# Nanobody design against a Corynebacterium DUF3806 protein

The target is a DUF3806 domain-containing protein from Corynebacterium, possibly just one domain of it.

Target sequence: MNTDNPADTQDIRPLTDEEQGWIDQNWQIASGQGMTKDTDSLTLGYQAARGKWELAPADDRPRAEHSVVGLGALIGQYICNFTDFEWGVRGEGSSAQWVLTNPDGEIIEPMQRMAELWSGSMKKTVGGYVDEVLEKYSGER

The site spans helical stretches around target W22 and H66, a loop around P62 and a strand carrying W98. The binder is a 115-residue nanobody, numbered sequentially rather than by an antibody scheme.

Starting design: QVQLVESGGGLVQAGGSLRLSCAASGFTISPLFLYWYRQAPGKEREWVAAIFPILGRIEYADSVKGRFTISRDNAKNTVYLQMNSLKPEDTAVYYCYVEFVDSYWGQGTQVTVSA

Co-folded model of the target and the binder:
């Protein structure tokens, strides 16, 4: 088993100014709604957004895959604020994805994790997931 | 706070063109995660085109690819949908939409394409 696998350091670029701007705007909106205070606030904000989506008439409801991106960005930025993870984009073209990476080359995929929380395939609250990430990474740096 | 206003709809004959605008106000808005949706009478709202945050990637539904084009004017905080070669099945109310942790929809603009 190779726990220091260099393949985990795939070509990851920093965000462009426009991408960073979107992240910042998303955070400011979430902060204004009280979603960023602590991990319980992340859970409550998620529940409010998910419930609004579920209760929306079908003719007002966006596709679920569009709805998970803002919430994924929210938890991703929350993790960045308390760890040495930073945003990047892994891959090219249609396969490109937002990731978090740290100096040790570890990778977190917050949009994918949010999709799993949304679908119920991850059996955790949003705050519970983030708490676990912070417990693993924030105390070492 | 984010507000969106669509304009540019109208009545046009098949084969014709229209240009829709989505003007954002009350706030500087990134055009990333800007979506056009449409809703024909008696049907559910469907996605048409999007600007995604990664590289500003633009994608279109198969039914409009090659005929519709997104463009933007950041100085005016406005995104456009150029619709060419219009068909009667394009008749719908067209909505712009942005996704952050919360969703923001415009009021919609009617497009009617006559045979």
């Amino acid at each position: 088993m190779n726990t220091d696998n260099p393949a985990d350091t795939q070509d990851i670029r920093p965000l462009t100014d426009e991408e960073q701007g979107w992240i910042d705007q998303n955070w400011q909106i979430a902060s204004g709604q009280g979603m960023t205070k602590d991990t319980d606030s992340l859970t409550l904000g998620y529940q409010a957004a998910r419930g609004k989506w579920e209760l929306a008439p079908a003719d007002d409801r966006p596709r679920a895959e569009h709805s998970v991106v803002g919430l994924g960005a929210l938890i991703g930025q929350y993790i960045c604020n308390f760890t040495d993870f930073e945003w990047g984009v892994r891959g090219e073209g249609s396969s490109a994805q937002w990731v978090l990476t740290n100096p040790d080359g570890e990778i977190i995929e917050p949009m994918q994790r949010m999709a799993e929380l949304w679908s119920g395939s991850m059996k955790k609250t949003v705050g519970g997931y983030v708490d676990e990430v912070l417990e693993k990474y924030s105390g070492e740096r | 706070q984010v507000q969106l206003v669509e304009s540019g709809g109208g009545l046009v004959q098949a084969g014709g063109s229209l240009r829709l605008s989505c003007a954002a106000s009350g706030f500087t808005i990134s055009p990333l995660f800007l979506y056009w949706y449409r809703q024909a009478p008696g049907k559910e709202r469907e996605w048409v085109a999007a600007i995604f945050p990664i590289l500003g990637r633009i994608e279109y539904a198969d039914s409009v690819k090659g005929r519709f084009t997104i463009s933007r004017d950041n100085a005016k905080n406005t995104v456009y949908l150029q619709m060419n070669s219009l068909k009667p099945e394009d008749t719908a109310v067209y909505y712009c939409y942005v996704e952050f942790v919360d969703s923001y929809w415009g009021q919609g603009t009617q497009v009617t394409v006559s045979a």

All structures and binding effects here are computed, not measured. Each design modifies the working design, the best so far, and is compared with it.

Design 1. L55P with V101F yields a binder predicted to grip the target far less firmly than the starting design. Originally, binder L55 in CDR2 rests against target R13 and makes a backbone hydrogen bond to E19, while V101 in CDR3 sits in a largely nonpolar patch of target I29, A30, M35, L71 and L74. The variant has no reliable modelled pose. Proline cannot donate a backbone hydrogen bond, which may matter, but the two effects are not separated. Neither substitution is kept.

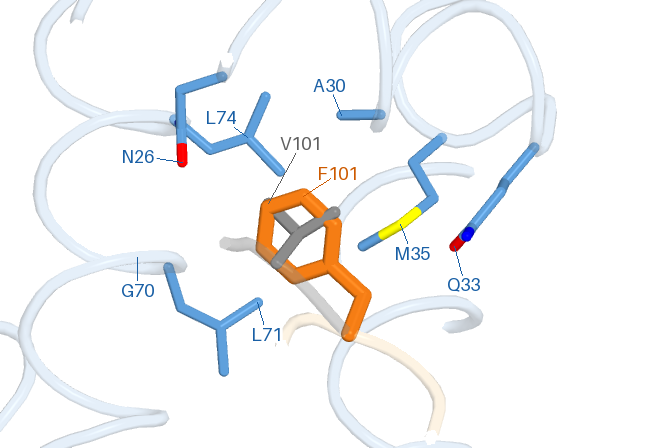
V101F beside target A30, M35, L71 and L74, with the old side chain gray, the new one orange and target residues blue. The close-ups each come from a single predicted structure, whose polar contacts are dashed; the description keeps to bonds found in a majority of the models.

Design 2. The L32S and S103D changes seem to help predicted binding. In CDR1, binder L32 lies against target E18 and W22, whereas serine hydrogen-bonds to W22, so a small polar group may suit this spot. Position 103 in CDR3 only grazes the target before and after. Binder R72 loses its salt bridge to target E18, yet the pair comes out ahead and enters the working design.

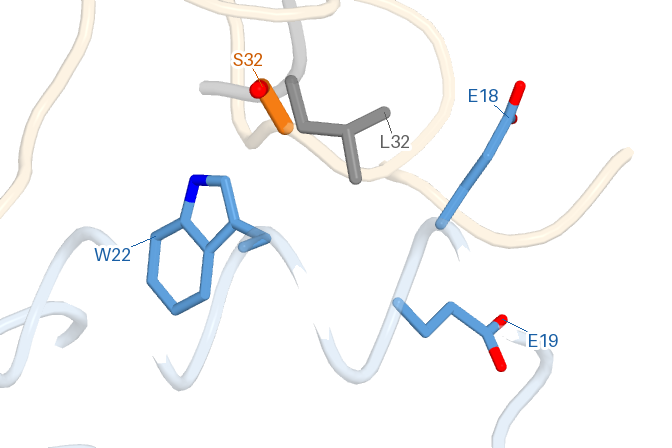
L32S with target E18, E19 and W22.

Design 3. Once Y35T and E99Y are introduced, the binder is expected to bind more tightly. Position 35 in CDR1 touches target H66 with either side chain. In CDR3, tyrosine gives up the hydrogen bonds from binder E99 to the backbone of target V69 and G70, and lies along H66, S67 and G70. Covering this helix with a neutral ring may cost less than burying a carboxylate, though threonine could also contribute. Both are carried forward.

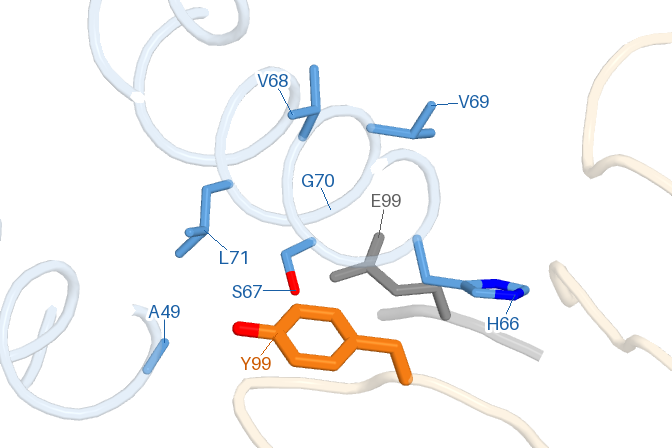
E99Y with target H66, S67, V69 and G70.

Design 4. Y99K with V101M yields a binder predicted to grip about as firmly as the working design. Lysine still reaches target H66 and S67, perhaps through the nonpolar part of its chain, but leaves G70. Methionine keeps valine's contacts with target I29, A30 and M35, and trades Q33 for G70. Both may be tolerated, or their effects may cancel. The working design stays.

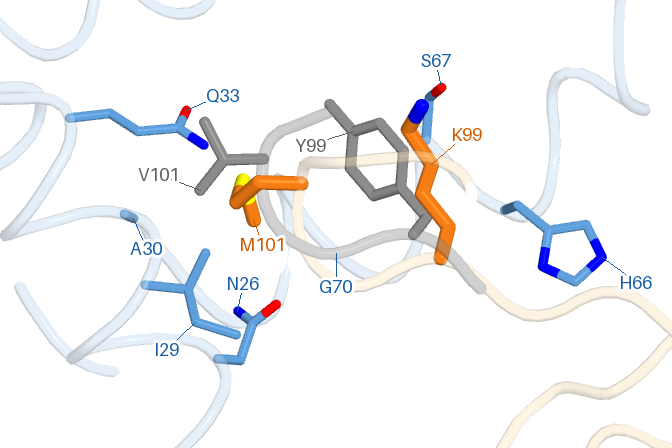
Y99K and V101M with target I29, A30, H66, S67 and G70.

Design 5. The R57K and D103F changes seem to hurt predicted binding badly. Binder R57 in CDR2 forms a salt bridge with target E65, touches S94 and hydrogen-bonds to the A96 backbone; the shorter lysine holds no lasting contact. Phenylalanine at 103 moves onto target K52, W53 and P62, while framework Y37 loses its hold on target P62 and R63. The new ring may displace that framework contact, but either substitution could be responsible. Both are dropped.

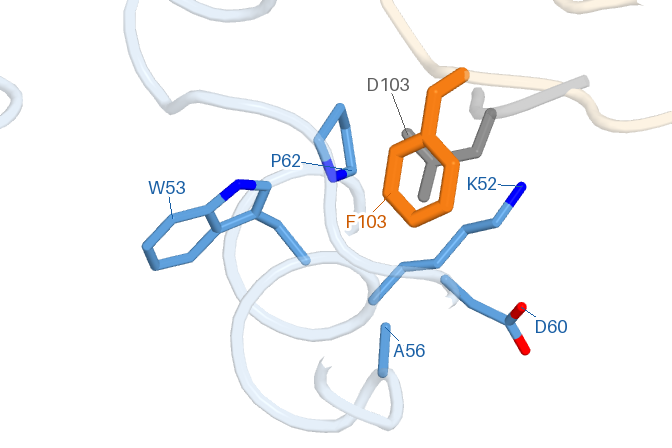
D103F with target K52, W53 and P62.

Design 6. Once V101F is introduced alone, the binder becomes a tighter one in the model. Valine touches target I29, A30, Q33 and M35. Phenylalanine leaves I29 and Q33 but extends to N26, G70, L71 and L74, apparently filling the hydrophobic pocket between the helices. It joins the working design. This also points to L55P as the likelier problem in design 1, although the surrounding sequence differs.

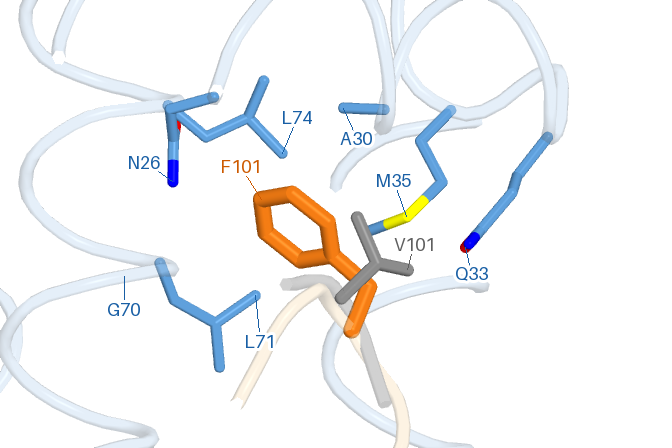
V101F with target N26, A30, M35, G70, L71 and L74.

Design 7. I54Y with F101L yields a binder predicted to grip far less firmly than the working design. Binder I54 in CDR2 nestles against target V89, A96, Q97 and W98, and tyrosine retains only W98. Leucine at 101 reaches just target A30 and M35. Tyrosine may be too bulky for its patch and leucine too short for its pocket. Neither is kept.

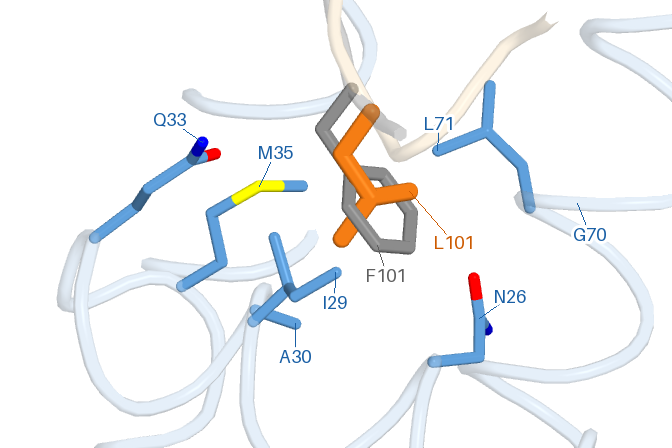
F101L with target A30, M35, G70 and L71.

Design 8. The Y99F and F100I changes seem to hurt modelled binding. Phenylalanine at 99 adds target A49 and L71 to H66 and S67. Next to it in CDR3, binder F100 covers target Q25 and I29 and makes a backbone hydrogen bond to Q33, while isoleucine touches only I29. That smaller footprint could explain the decline, as could the missing tyrosine hydroxyl. The working design is unchanged.

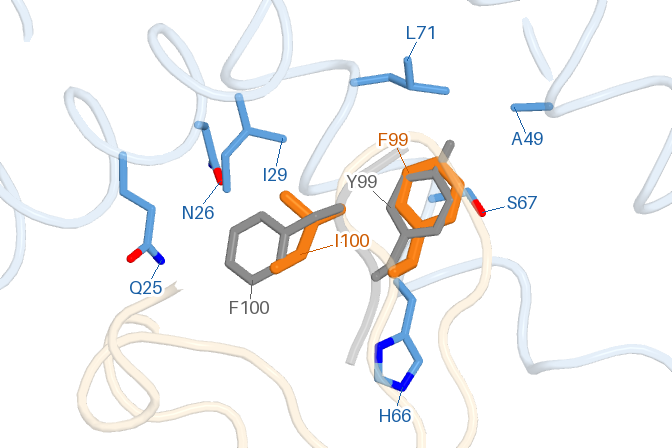
Y99F and F100I with target Q25, I29, A49, H66, S67 and L71.

Design 9. Once D102G is introduced, predicted binding is neither appreciably tighter nor weaker. Binder D102 in CDR3 forms a salt bridge with target K52, and glycine makes no persistent contact. The ion pair may be worth little, as is common where water competes for the charges, or contacts regained elsewhere may offset it. The working design keeps D102.

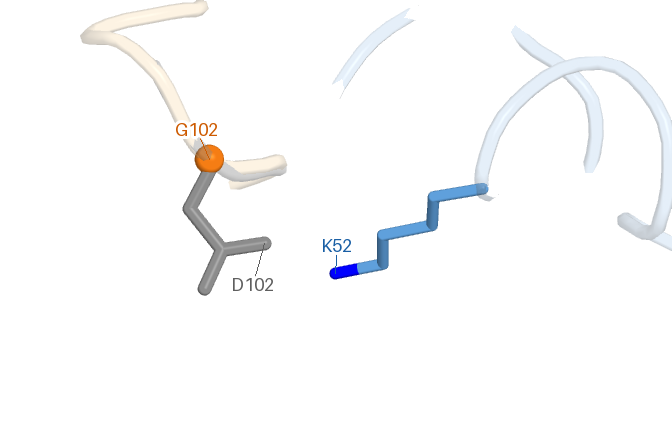
D102G with target K52.

Design 10. P31V with F52Y yields a binder predicted to grip more firmly than the working design. In CDR1, binder P31 sits against target E18 and W22; valine contacts E18 and G21 and gains a backbone hydrogen bond to Q25. In CDR2, tyrosine preserves phenylalanine's contact with target E65 and adds a hydrogen bond to it. A freer backbone and a hydroxyl facing a carboxylate are both plausible benefits. Both substitutions are carried forward.

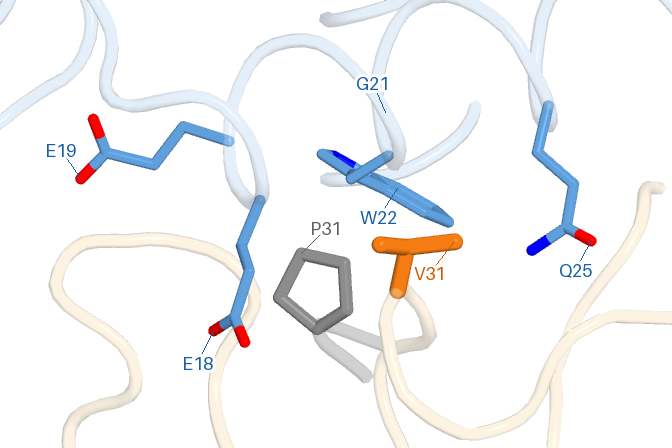
P31V with target E18, G21, W22 and Q25.

Design 11. The F33L and D102E changes seem to hurt predicted binding. Binder F33 in CDR1 lies across target E65, H66 and V69, whereas leucine only brushes W22 and H66. Glutamate at 102 maintains the salt bridge with target K52. Since even glycine is tolerated at 102, losing the ring at 33 is the likelier cause. Neither is retained.

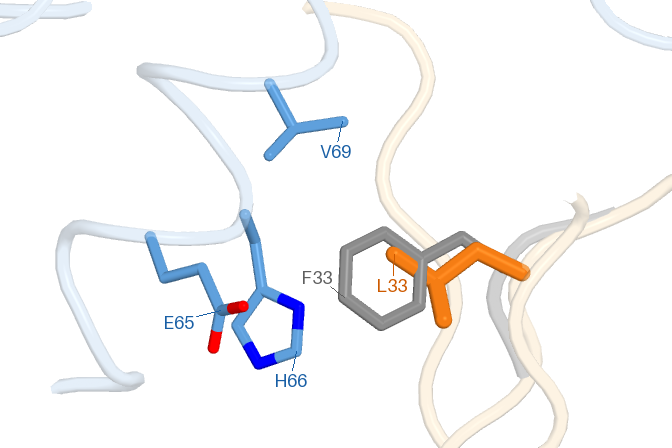
F33L with target E65, H66 and V69.

Design 12. Once Y97N and Y99A are introduced, the binder is expected to be far weaker. Binder Y97 in CDR3 rests on target P62 and H66, and asparagine offers only a hydrogen bond to H66. Alanine at 99 keeps target H66 but loses S67. Removing both rings probably leaves too little surface around the histidine for a polar contact to compensate. Both are discarded.

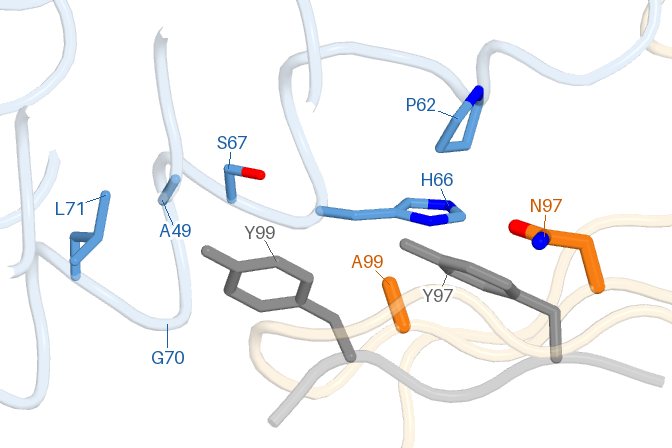
Y97N and Y99A with target P62, H66 and S67.

Design 13. F101L alone yields a binder predicted to grip less firmly than the working design. Binder F101 spans target N26, A30, Q33, M35, G70, L71 and L74, while leucine meets only I29 and A30. Hydrophobicity alone therefore seems insufficient without the ring's reach. The larger drop in design 7 hints that I54Y carries its own cost. F101 stays.

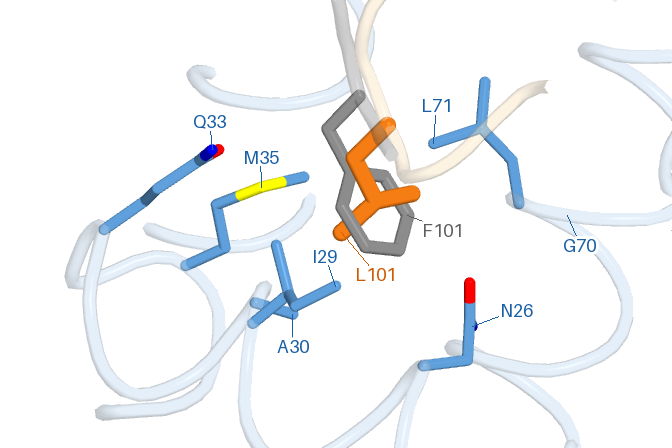
F101L with target N26, I29, A30, M35 and L71.

Design 14. The F101W and Y104M changes seem to hurt predicted binding severely. Tryptophan keeps much of the pocket, gaining target I29 but losing Q33 and G70. Binder Y104 in CDR3 only skims target Q33, and methionine has no stable contact. These modest shifts do not explain so large a decline; the indole may crowd the pocket, or Y104 may support the loop. Neither is adopted.

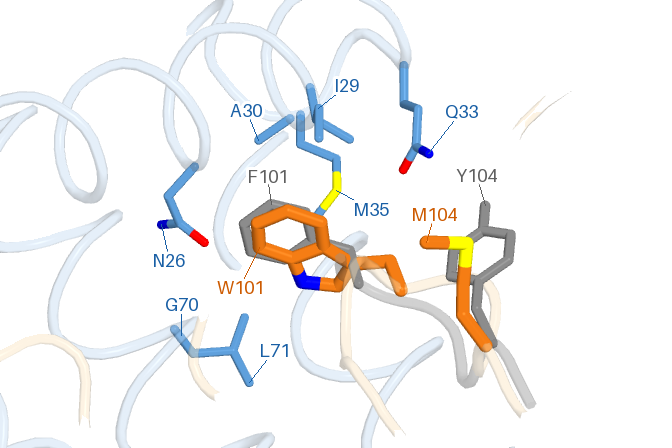
F101W and Y104M with target I29, A30, Q33, M35 and G70.

Design 15. Once F100W and F101L are introduced, the binder is far weaker in the model. Tryptophan at 100 abandons target Q25, I29 and Q33 for N26, G70 and L71, hydrogen-bonding to N26. Leucine at 101 is left against target I29, Q33 and M35, with a backbone hydrogen bond to K52. CDR3 appears to shift, and the drop exceeds that of F101L alone, suggesting that tryptophan adds to the damage. Both are rejected.

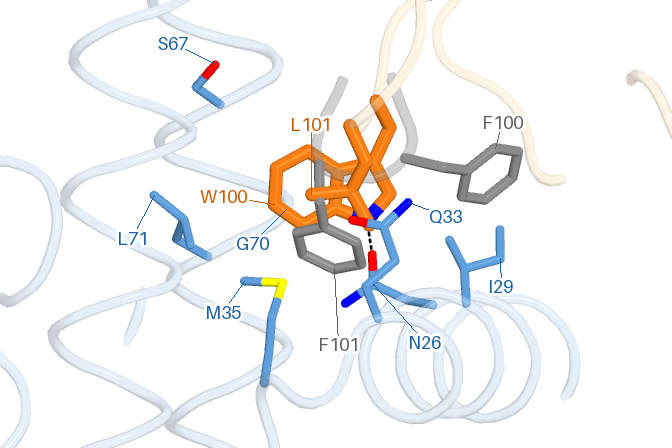
F100W and F101L with target N26, I29, Q33, M35, G70 and L71.

The best overall is design 10, which carries P31V, L32S, Y35T, F52Y, E99Y, V101F and S103D. It has a confidently modelled interface and is predicted to bind far better than the starting design.

Final sequence: QVQLVESGGGLVQAGGSLRLSCAASGFTISVSFLTWYRQAPGKEREWVAAIYPILGRIEYADSVKGRFTISRDNAKNTVYLQMNSLKPEDTAVYYCYVYFFDDYWGQGTQVTVSA

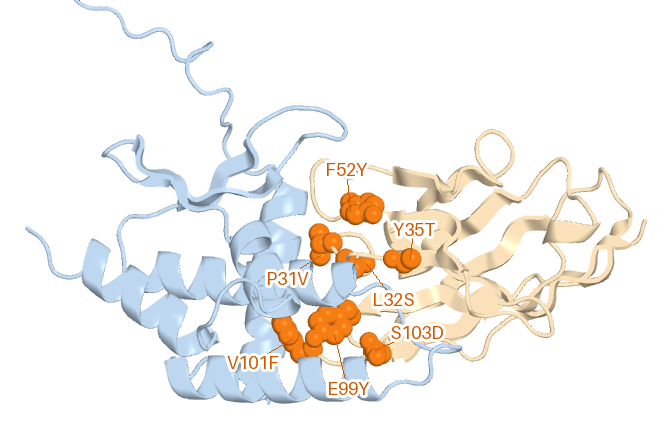
The final complex, with the target pale blue, the binder pale orange and side chains that differ from the start as orange spheres.

For this target, the predictions most clearly favor phenylalanine at binder position 101, in the pocket lined by target A30, M35, L71 and L74. Evidence from paired substitutions also favors F100 against target Q25 and I29, and aromatic cover around target H66 from binder F33, Y97 and Y99, although lysine at 99 is tolerated alongside M101. In the other loop positions, the models prefer a branched aliphatic residue at 54 beside target W98, a hydroxyl at 52 facing target E65, valine at 31 and serine at 32. Framework Y37, R45 and W47 hold the target loop from D59 to R63, while the charge at binder 102 appears dispensable.

The predictions argue against leucine at 101 and against stripping the rings around target H66. Proline at 55, tyrosine at 54, tryptophan at 100 or 101, and the pairing of K57 with F103 also look risky, though each is seen only in designs with two substitutions.